# Mutating a nanobody against an Imm8 family immunity protein

The starting design is a nanobody that sits against its target, an Imm8 family immunity protein from Hyphomicrobiales, using all three of its binding loops (CDRs). The structures and binding outcomes described here all come from computation, and none has been measured.

Target sequence, possibly one domain of the protein: MIKPELKRLHSPDHFDLHNLTIDERTPFSILVQAMFSPEGEDGEESFDVVVCNSLWVTNEAKRAAFSGRHHLIVDHFDVKEIRAFWQQIAAQSTGATWAEVGAKFGRYGKWEFEDYVDGYER

Starting nanobody: QVQLQESGGGLVQAGGSLRLSCAASGSVSSDFIMGWYRQAPGKQRELVAVILEERTKYADSVKGRFTISRDNAKNTVYLQMDSLRPEDTAVYYCNARLPYNKENQYWGQGTQVTVSS

Backbone model:
């Protein structure tokens, strides 16, 4: 069974997540990529969540229902809490293949291959 | 170590079909993304199609005309190319890599596809 290992957290929009200054009393959303590979392997594959607060979610939901898929709703932006969230998911997401692990992670974070299907129809 | 051998290229008239094959040997597994890239003269190599297990992705320019498939028993990936156009003329390369290791990729030698009008 393949055991996923969290290698790092990254945001393409913010160079230093630990020193990010956010006014948490206003709506915020921040793309955070959880970089994983199999335990003992080099490399990284991203699983993306939008980390946001309830104020941001309320704004998005004003016109239509908001599913929350690939969003992590928090009270404040805390890298330690985001890491703990992903480590808990990783502990429950072993698989016989990496694609099986990736599909399980896809319930929480956007995975590159999640939407890879035969694109010929509709 | 993974070795990739393409076959099936050639000369075909516009509207025709070709089927490319890529036989993989060595330490390949179902965890590998396998696929096809192409390079026309004077252009950069571009994605054509990739497959990971049953999951596929195609370049917009080939959707509806090309189909990628994989035979795990033979460690072979195929590209069925239908409704070929002159702009499909290129060298087609087979590629294999692990999803989490983009820096360590394996490439075939390439096979020429030429589509005449």
């Amino acid at each position: 069974m393949i055991k996923p290992e969290l290698k790092r957290l990254h945001s393409p929009d913010h160079f230093d997540l630990h020193n990010l200054t956010i006014d948490e009393r206003t709506p915020f959303s921040i793309l955070v990529q959880a970089m994983f590979s199999p335990e003992g392997e080099d490399g990284e594959e991203s699983f993306d969540v939008v980390v946001c607060n309830s104020l941001w979610v309320t704004n998005e939901a004003k016109r239509a229902a908001f599913s929350g898929r690939h969003h992590l709703i928090v009270d404040h932006f805390d890298v330690k809490e985001i890491r703990a969230f992903w480590q808990q998911i990783a502990a429950q997401s072993t698989g016989a293949t990496w694609a099986e692990v990736g599909a399980k992670f896809g319930r929480y974070g956007k995975w590159e291959f999640e939407d890879y299907v035969d694109g010929y129809e509709r | 170590q993974v070795q990739l051998q393409e076959s099936g290229g050639g000369l075909v008239q516009a509207g025709g079909s070709l089927r490319l094959s890529c036989a993989a040997s060595g330490s390949v597994s179902s965890d590998f993304i396998m696929g096809w890239y192409r390079q026309a003269p004077g252009k950069q190599r571009e994605l054509v199609a990739v497959i990971l297990e049953e999951r596929t992705k195609y370049a917009d320019s080939v959707k509806g005309r090309f189909t990628i498939s994989r035979d795990n028993a033979k460690n072979t990936v195929y590209l069925q190319m239908d409704s070929l156009r002159p702009e499909d003329t290129a060298v087609y390369y087979c590629n294999a890599r692990l999803p989490y290791n983009k820096e360590n990729q394996y490439w075939g030698q390439g096979t020429q596809v030429t589509v005449s009008s």

Residues are numbered sequentially along each chain, without an antibody numbering scheme.

In CDR1, Asp31 hydrogen-bonds to the backbone of target Trp98, and Ile33 touches target Phe113. CDR2 lies across the target's Ala99 and a loop bearing the aromatic residues Trp111, Phe113 and Tyr116. In CDR3, Pro99 rests on target Trp98 and Phe113, while the nanobody's Tyr100 reaches toward an acidic target loop. Each design below is made from the best one so far, called the parent, and compared with it.

## 1. L52R

Arginine replaces CDR2's Leu52, which nestles against target Ala99, Trp111 and Phe113. Predicted binding is much weaker, and the variant has no reliable pose. A charged group is probably costly to bury among these nonpolar side chains.

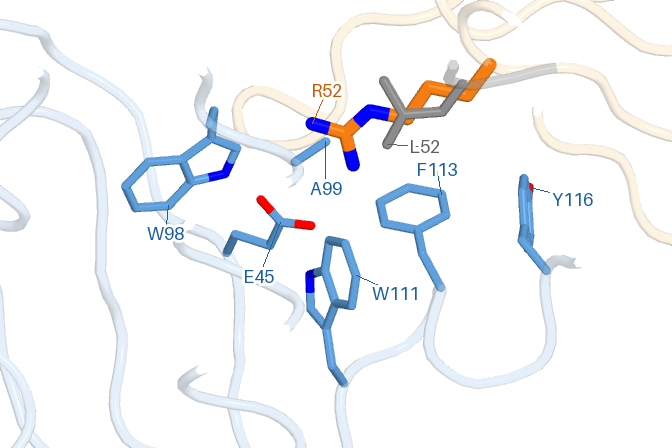
L52R near target Ala99, Trp111 and Phe113, with the old side chain in gray, the new one in orange and target residues in blue. Dashes in these pictures mark polar contacts in a single prediction; a bond that most other predictions lack is treated as absent in the text.

## 2. R55K

The nanobody's Arg55, here changed to lysine, lies against target Trp111, Phe113 and Tyr116 and hydrogen-bonds to the Phe113 backbone. Predicted binding is essentially unchanged, and the parent stays. Lysine keeps only the Tyr116 contact but adds a salt bridge to target Asp118, which may offset the losses.

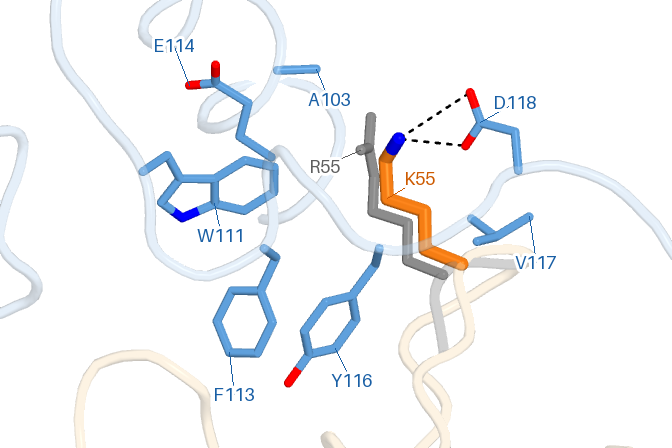
R55K with target Trp111, Phe113, Tyr116 and Asp118.

## 3. E53R

This mutation reverses the charge of CDR2's Glu53, which hydrogen-bonds to target Thr97 and touches target Ala99. The calculation strongly disfavors it and yields no trustworthy pose. The site lies near the start of a target helix, where negative charge is generally welcome, so a long, positive side chain may be a poor match.

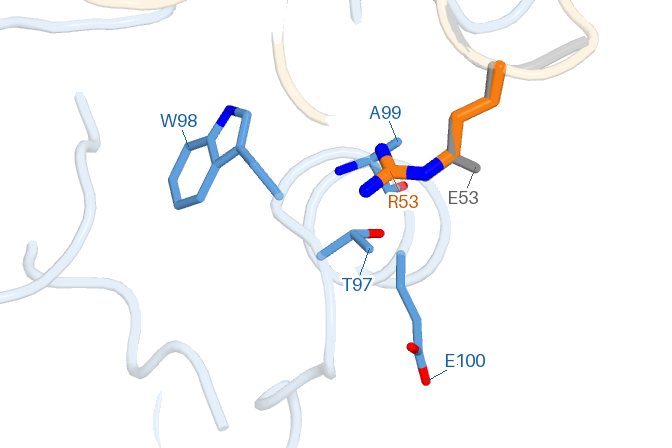
E53R laid onto the parent's pose, beside target Thr97, Ala99 and Glu100.

## 4. S30N and K57D

The nanobody's Ser30, which only grazes target Thr97, becomes asparagine, and its Lys57, which leans on target Tyr116, becomes aspartate. Predicted binding is sharply reduced, leaving the new contacts uncertain. Aspartate lacks the long hydrocarbon stem that lysine can lay against a ring, but the two mutations' effects cannot be separated.

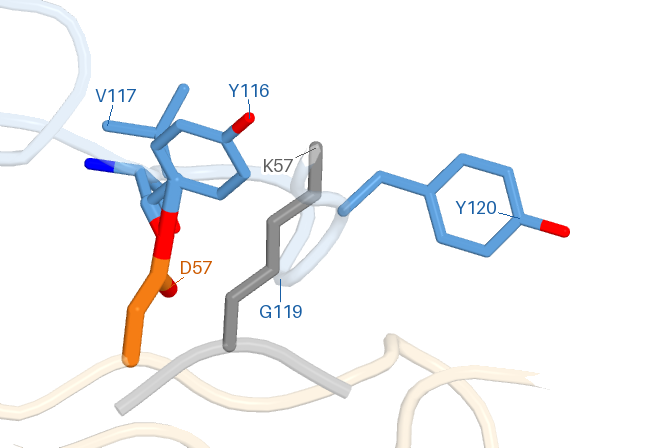
K57D near target Tyr116, Val117 and Gly119.

## 5. L52I

The nanobody's Leu52, in contact with target Ala99, Trp111 and Phe113, is swapped for its isomer. The swap is predicted to weaken binding. Isoleucine still reaches Ala99 and Phe113 but misses Trp111, and the nanobody's Arg55 loses its packing against target Phe113. Since the two isomers are similarly greasy, shape seems to matter here.

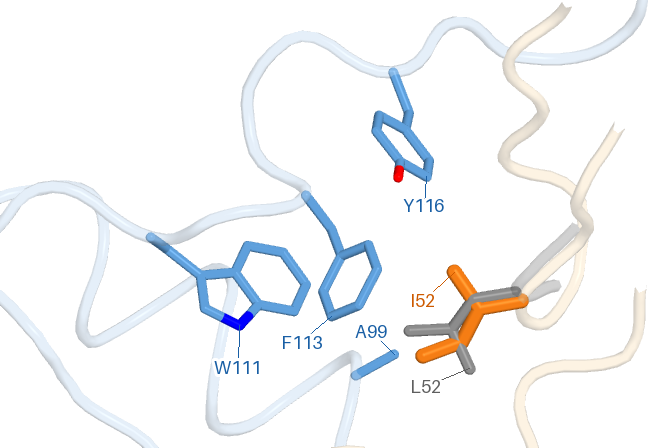
L52I among target Ala99, Trp111, Phe113 and Tyr116.

## 6. V50N and Y100L

Asparagine replaces the nanobody's Val50, which touches target Tyr116, and leucine replaces its Tyr100. That tyrosine contacts target Ser37, Pro38, Glu41, Glu44 and Trp98, and shares a backbone hydrogen bond with Glu44. The pair is predicted to diminish binding greatly, and no dependable pose emerges. Added polarity at one site, a lost ring at the other, or both could be responsible.

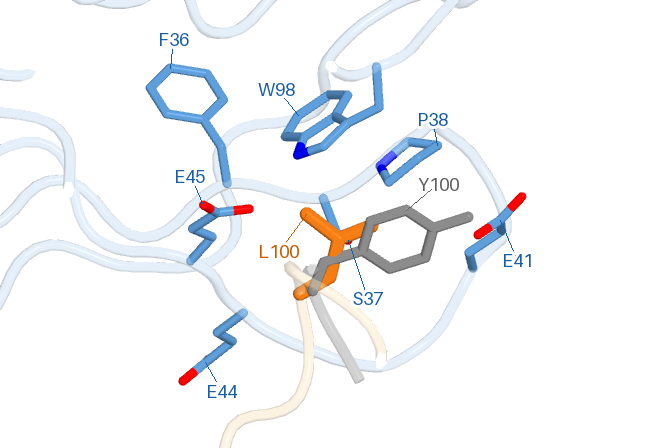
Y100L with target Ser37, Pro38, Glu41, Glu44 and Trp98.

## 7. L52P

Proline takes the place of the nanobody's Leu52, against target Ala99, Trp111 and Phe113. Predicted binding is far weaker, with the placement unresolved. Proline has less reach and restricts the backbone, so it may both underfill the site and distort CDR2.

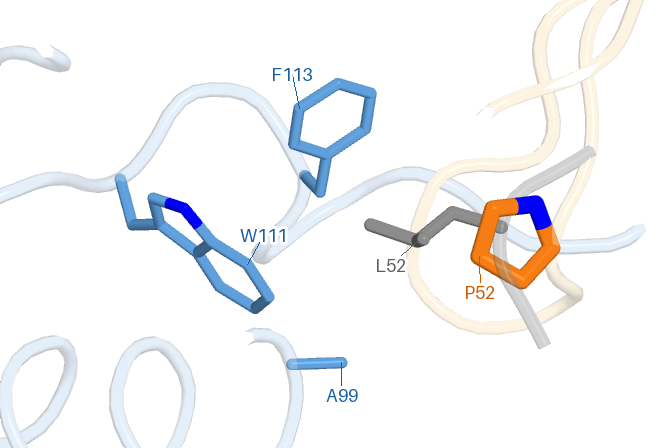
L52P overlaid on the parent's pose, with target Ala99, Trp111 and Phe113.

## 8. D31S and E53Q

Two acidic nanobody residues become neutral: Asp31, which bonds to the backbone of target Trp98, and Glu53, which bonds to target Thr97 and touches Ala99 nearby. The design is heavily disfavored by the calculation, and its contacts cannot be assigned. Serine and glutamine can still form hydrogen bonds, so lost charge or altered geometry at either site may be the cause.

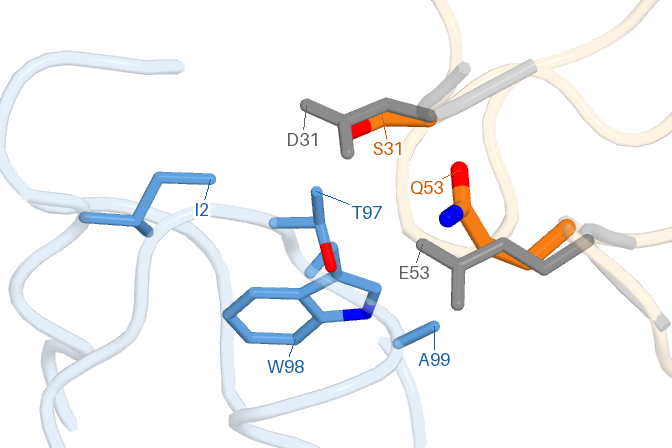
D31S and E53Q near target Thr97, Trp98 and Ala99.

## 9. D31S and R55A

The nanobody's Asp31, partner of the target's Trp98 backbone, again becomes serine, while its Arg55, spread over target Trp111, Phe113 and Tyr116, shrinks to alanine. Predicted binding is reduced, and the pose is uncertain. Either lost interaction could matter. The drop is smaller than in design 8, which shares D31S, hinting that E53Q contributes there.

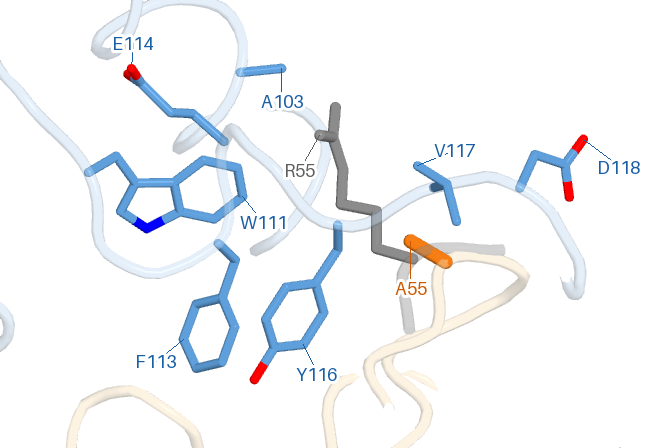
R55A beside target Trp111, Phe113 and Tyr116.

## 10. K57I and P99R

CDR2's Lys57, lying on target Tyr116, becomes isoleucine, and CDR3's Pro99, lying on target Trp98 and Phe113, becomes arginine. Together they are predicted to weaken binding severely, and no clear pose results. A bulky, charged residue beside two aromatic rings is a plausible problem, although K57I may share the blame.

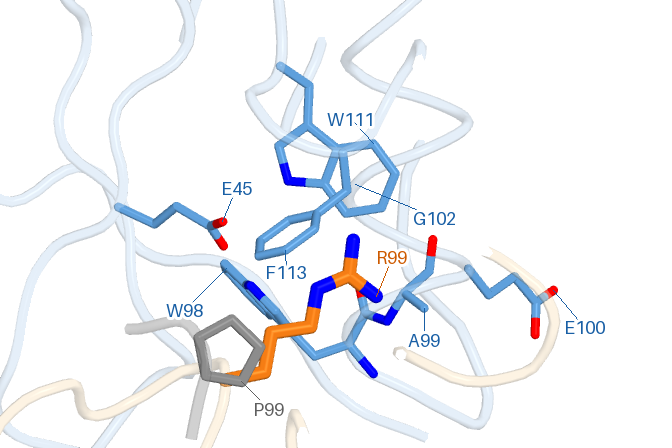
P99R placed on the parent's pose, near target Glu45, Trp98 and Phe113.

## 11. R55E and T56I

Glutamate replaces the nanobody's Arg55 on the target's aromatic loop, and isoleucine replaces its Thr56, which hydrogen-bonds to the backbone of target Val117. Predicted binding is greatly reduced, without a reliable pose to inspect. Glutamate might cover the rings poorly and repel target Asp118, but this design isolates neither mutation.

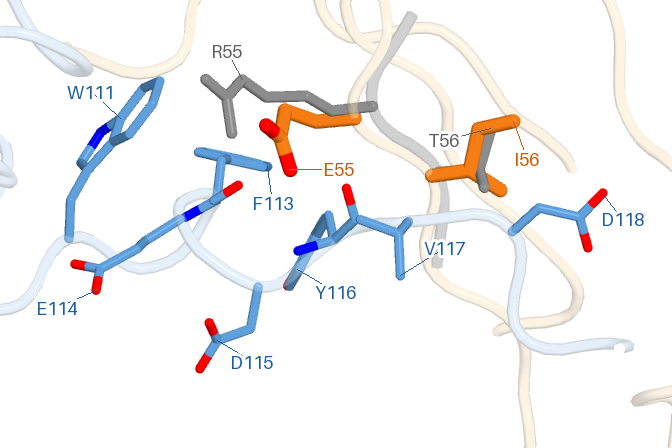
R55E and T56I laid onto the parent's pose, with target Phe113, Tyr116, Val117 and Asp118.

## 12. Y100W

CDR3's Tyr100, which touches target Ser37, Pro38, Glu41, Glu44 and Trp98, grows to tryptophan. Predicted binding is improved, and this design becomes the parent. Trp100 keeps the backbone hydrogen bond to target Glu44 and all of those packing partners except Glu41. The contacts alone do not explain the gain, though the broader ring may fill the site better.

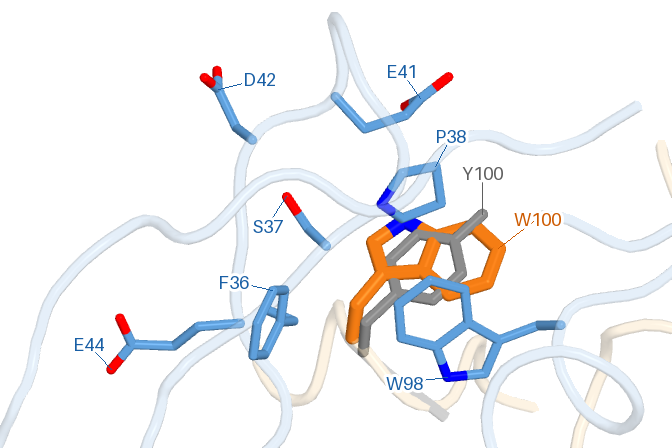
Y100W among target Ser37, Pro38, Glu44 and Trp98.

## 13. W100R

The new parent's Trp100, set against target Ser37, Pro38, Glu44 and Trp98, becomes arginine. The calculation strongly disfavors the change and cannot place the nanobody with confidence. Attraction to the acidic loop apparently does not make up for losing the aromatic ring.

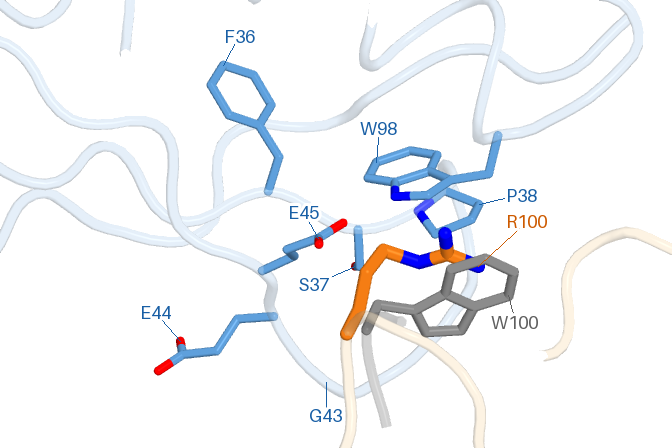
W100R overlaid on the parent's pose, near target Pro38, Glu44, Glu45 and Trp98.

## 14. W100K

Lysine now replaces the nanobody's Trp100 next to target Ser37, Pro38, Glu44 and Trp98. Predicted binding is much weaker, and the contacts are unresolved. Taken with the arginine result, this suggests that the site rewards a broad, flat surface more than a complementary charge.

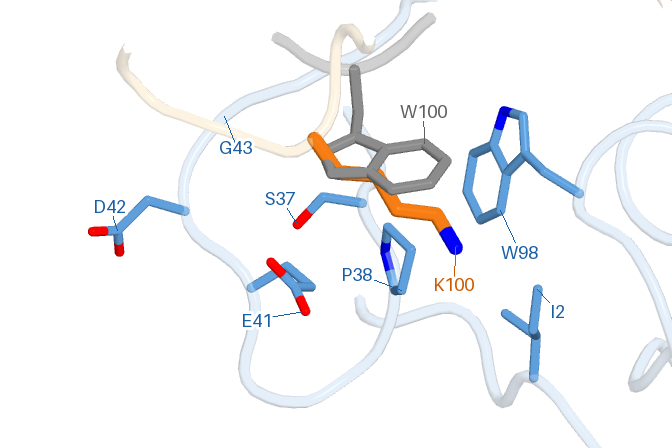
W100K placed on the parent's pose, beside target Pro38, Glu41, Asp42 and Trp98.

## 15. L52F and T56I

The nanobody's Leu52, against target Ala99, Trp111 and Phe113, becomes phenylalanine. Its Thr56, which in this parent bonds to the backbones of target Val117 and Gly119 and rests on the latter, becomes isoleucine. The pair is predicted to strengthen binding, and both are carried forward with Y100W.

Phe52 meets the same target residues as leucine, perhaps with better ring-to-ring packing. Ile56 gives up threonine's side-chain hydrogen bonds but keeps the backbone pairing with target Val117 and the contact with Gly119. Neither mutation can take sole credit, though the result makes R55E the likelier culprit in design 11.

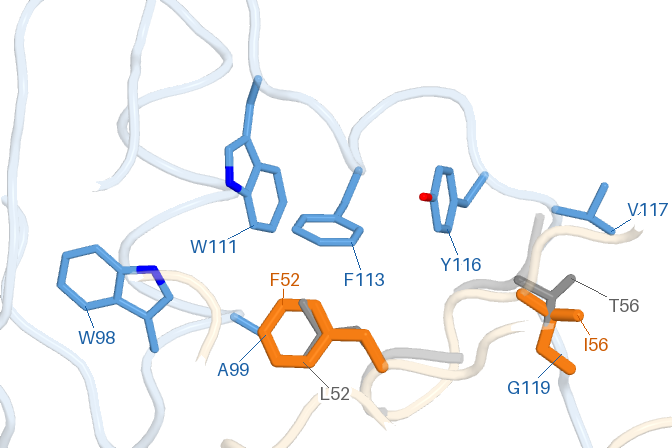
L52F and T56I with target Ala99, Trp111, Phe113, Val117 and Gly119.

## 16. P99V

Valine replaces CDR3's Pro99, which in this parent touches only target Trp98. The mutation is predicted to boost binding and joins the parent. Val99 reaches both target Trp98 and Phe113, and this nonpolar bridge may explain the gain.

Other contacts shift too. The nanobody's Trp100 trades target Gly43 for Glu41, its Asn101 picks up Gly43, and its Asp31 and Glu53 lose their hydrogen bonds to target Trp98 and Thr97. Those bonds therefore seem dispensable in this setting.

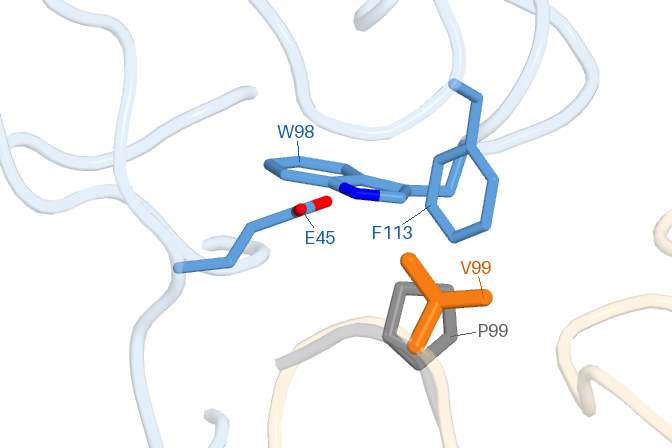
P99V near target Glu45, Trp98 and Phe113.

## 17. W100Y

The nanobody's Trp100 returns to tyrosine. In the parent it contacts target Ser37, Pro38, Glu41 and Trp98 and bonds to the backbones of target Asp42 and Glu44. Predicted binding is weaker, so tryptophan stays.

Tyrosine keeps the packing partners but bonds to target Glu41 in place of Asp42. The nanobody's Asp31 regains its hold on target Trp98, while its Arg97 loses a salt bridge to target Glu112. As in design 12, the larger ring appears to fit better.

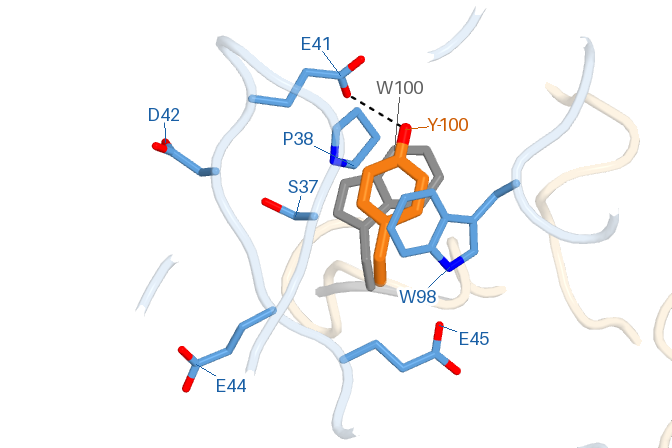
W100Y with target Pro38, Glu41, Asp42 and Trp98.

## 18. V99N

The nanobody's Val99, which bridges target Trp98 and Phe113, becomes asparagine. Predicted binding is sharply reduced, no credible pose is found, and valine stays. A polar amide here would probably shed water without finding hydrogen-bond partners in return.

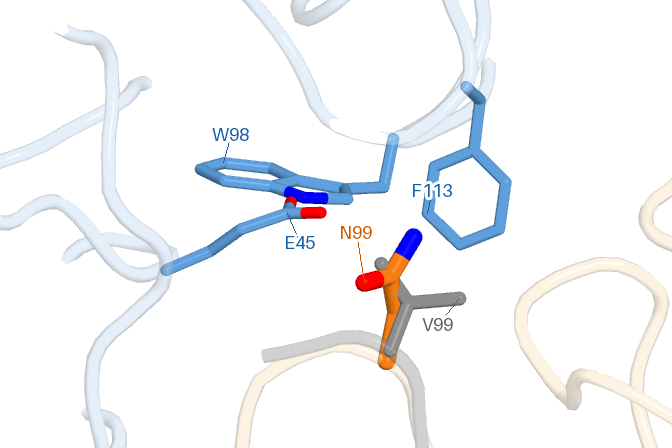
V99N beside target Glu45, Trp98 and Phe113.

## What this target wants from a binder

The best overall is design 16, which carries L52F, T56I, P99V and Y100W. Its predicted binding is far stronger than the starting nanobody's, and its interface is modelled with confidence.

Final nanobody: QVQLQESGGGLVQAGGSLRLSCAASGSVSSDFIMGWYRQAPGKQRELVAVIFEERIKYADSVKGRFTISRDNAKNTVYLQMDSLRPEDTAVYYCNARLVWNKENQYWGQGTQVTVSS

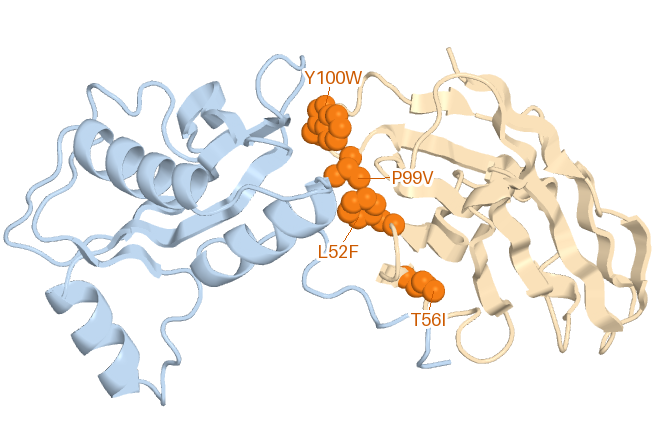
The final complex, with the target in pale blue, the nanobody in pale orange and the side chains that differ from the start as orange spheres.

The predictions favor well-fitted nonpolar side chains against the target's Trp98, Ala99, Trp111, Phe113 and Tyr116. In CDR3, that means valine at position 99 and a large aromatic at 100, with tryptophan ahead of tyrosine. In CDR2, phenylalanine at 52 and isoleucine at 56 are favored as a pair. Backbone hydrogen bonds from nanobody positions 54, 56 and 100 to target Gly119, Val117 and Glu44 frame this core, alongside the salt bridge from nanobody Arg97 to target Glu112.

The predictions also favor keeping the nanobody's Glu53 and a long, positive side chain at 55, either arginine or lysine. Its Val50 and Lys57, both on target Tyr116, look worth keeping, though the evidence comes only from double mutations.

The calculation disfavors arginine, proline or isoleucine at nanobody position 52, arginine at 53, asparagine at 99, and arginine or lysine at 100. Although this site is rich in acidic residues, every design that adds a positive side chain at a new position is predicted to bind much more weakly.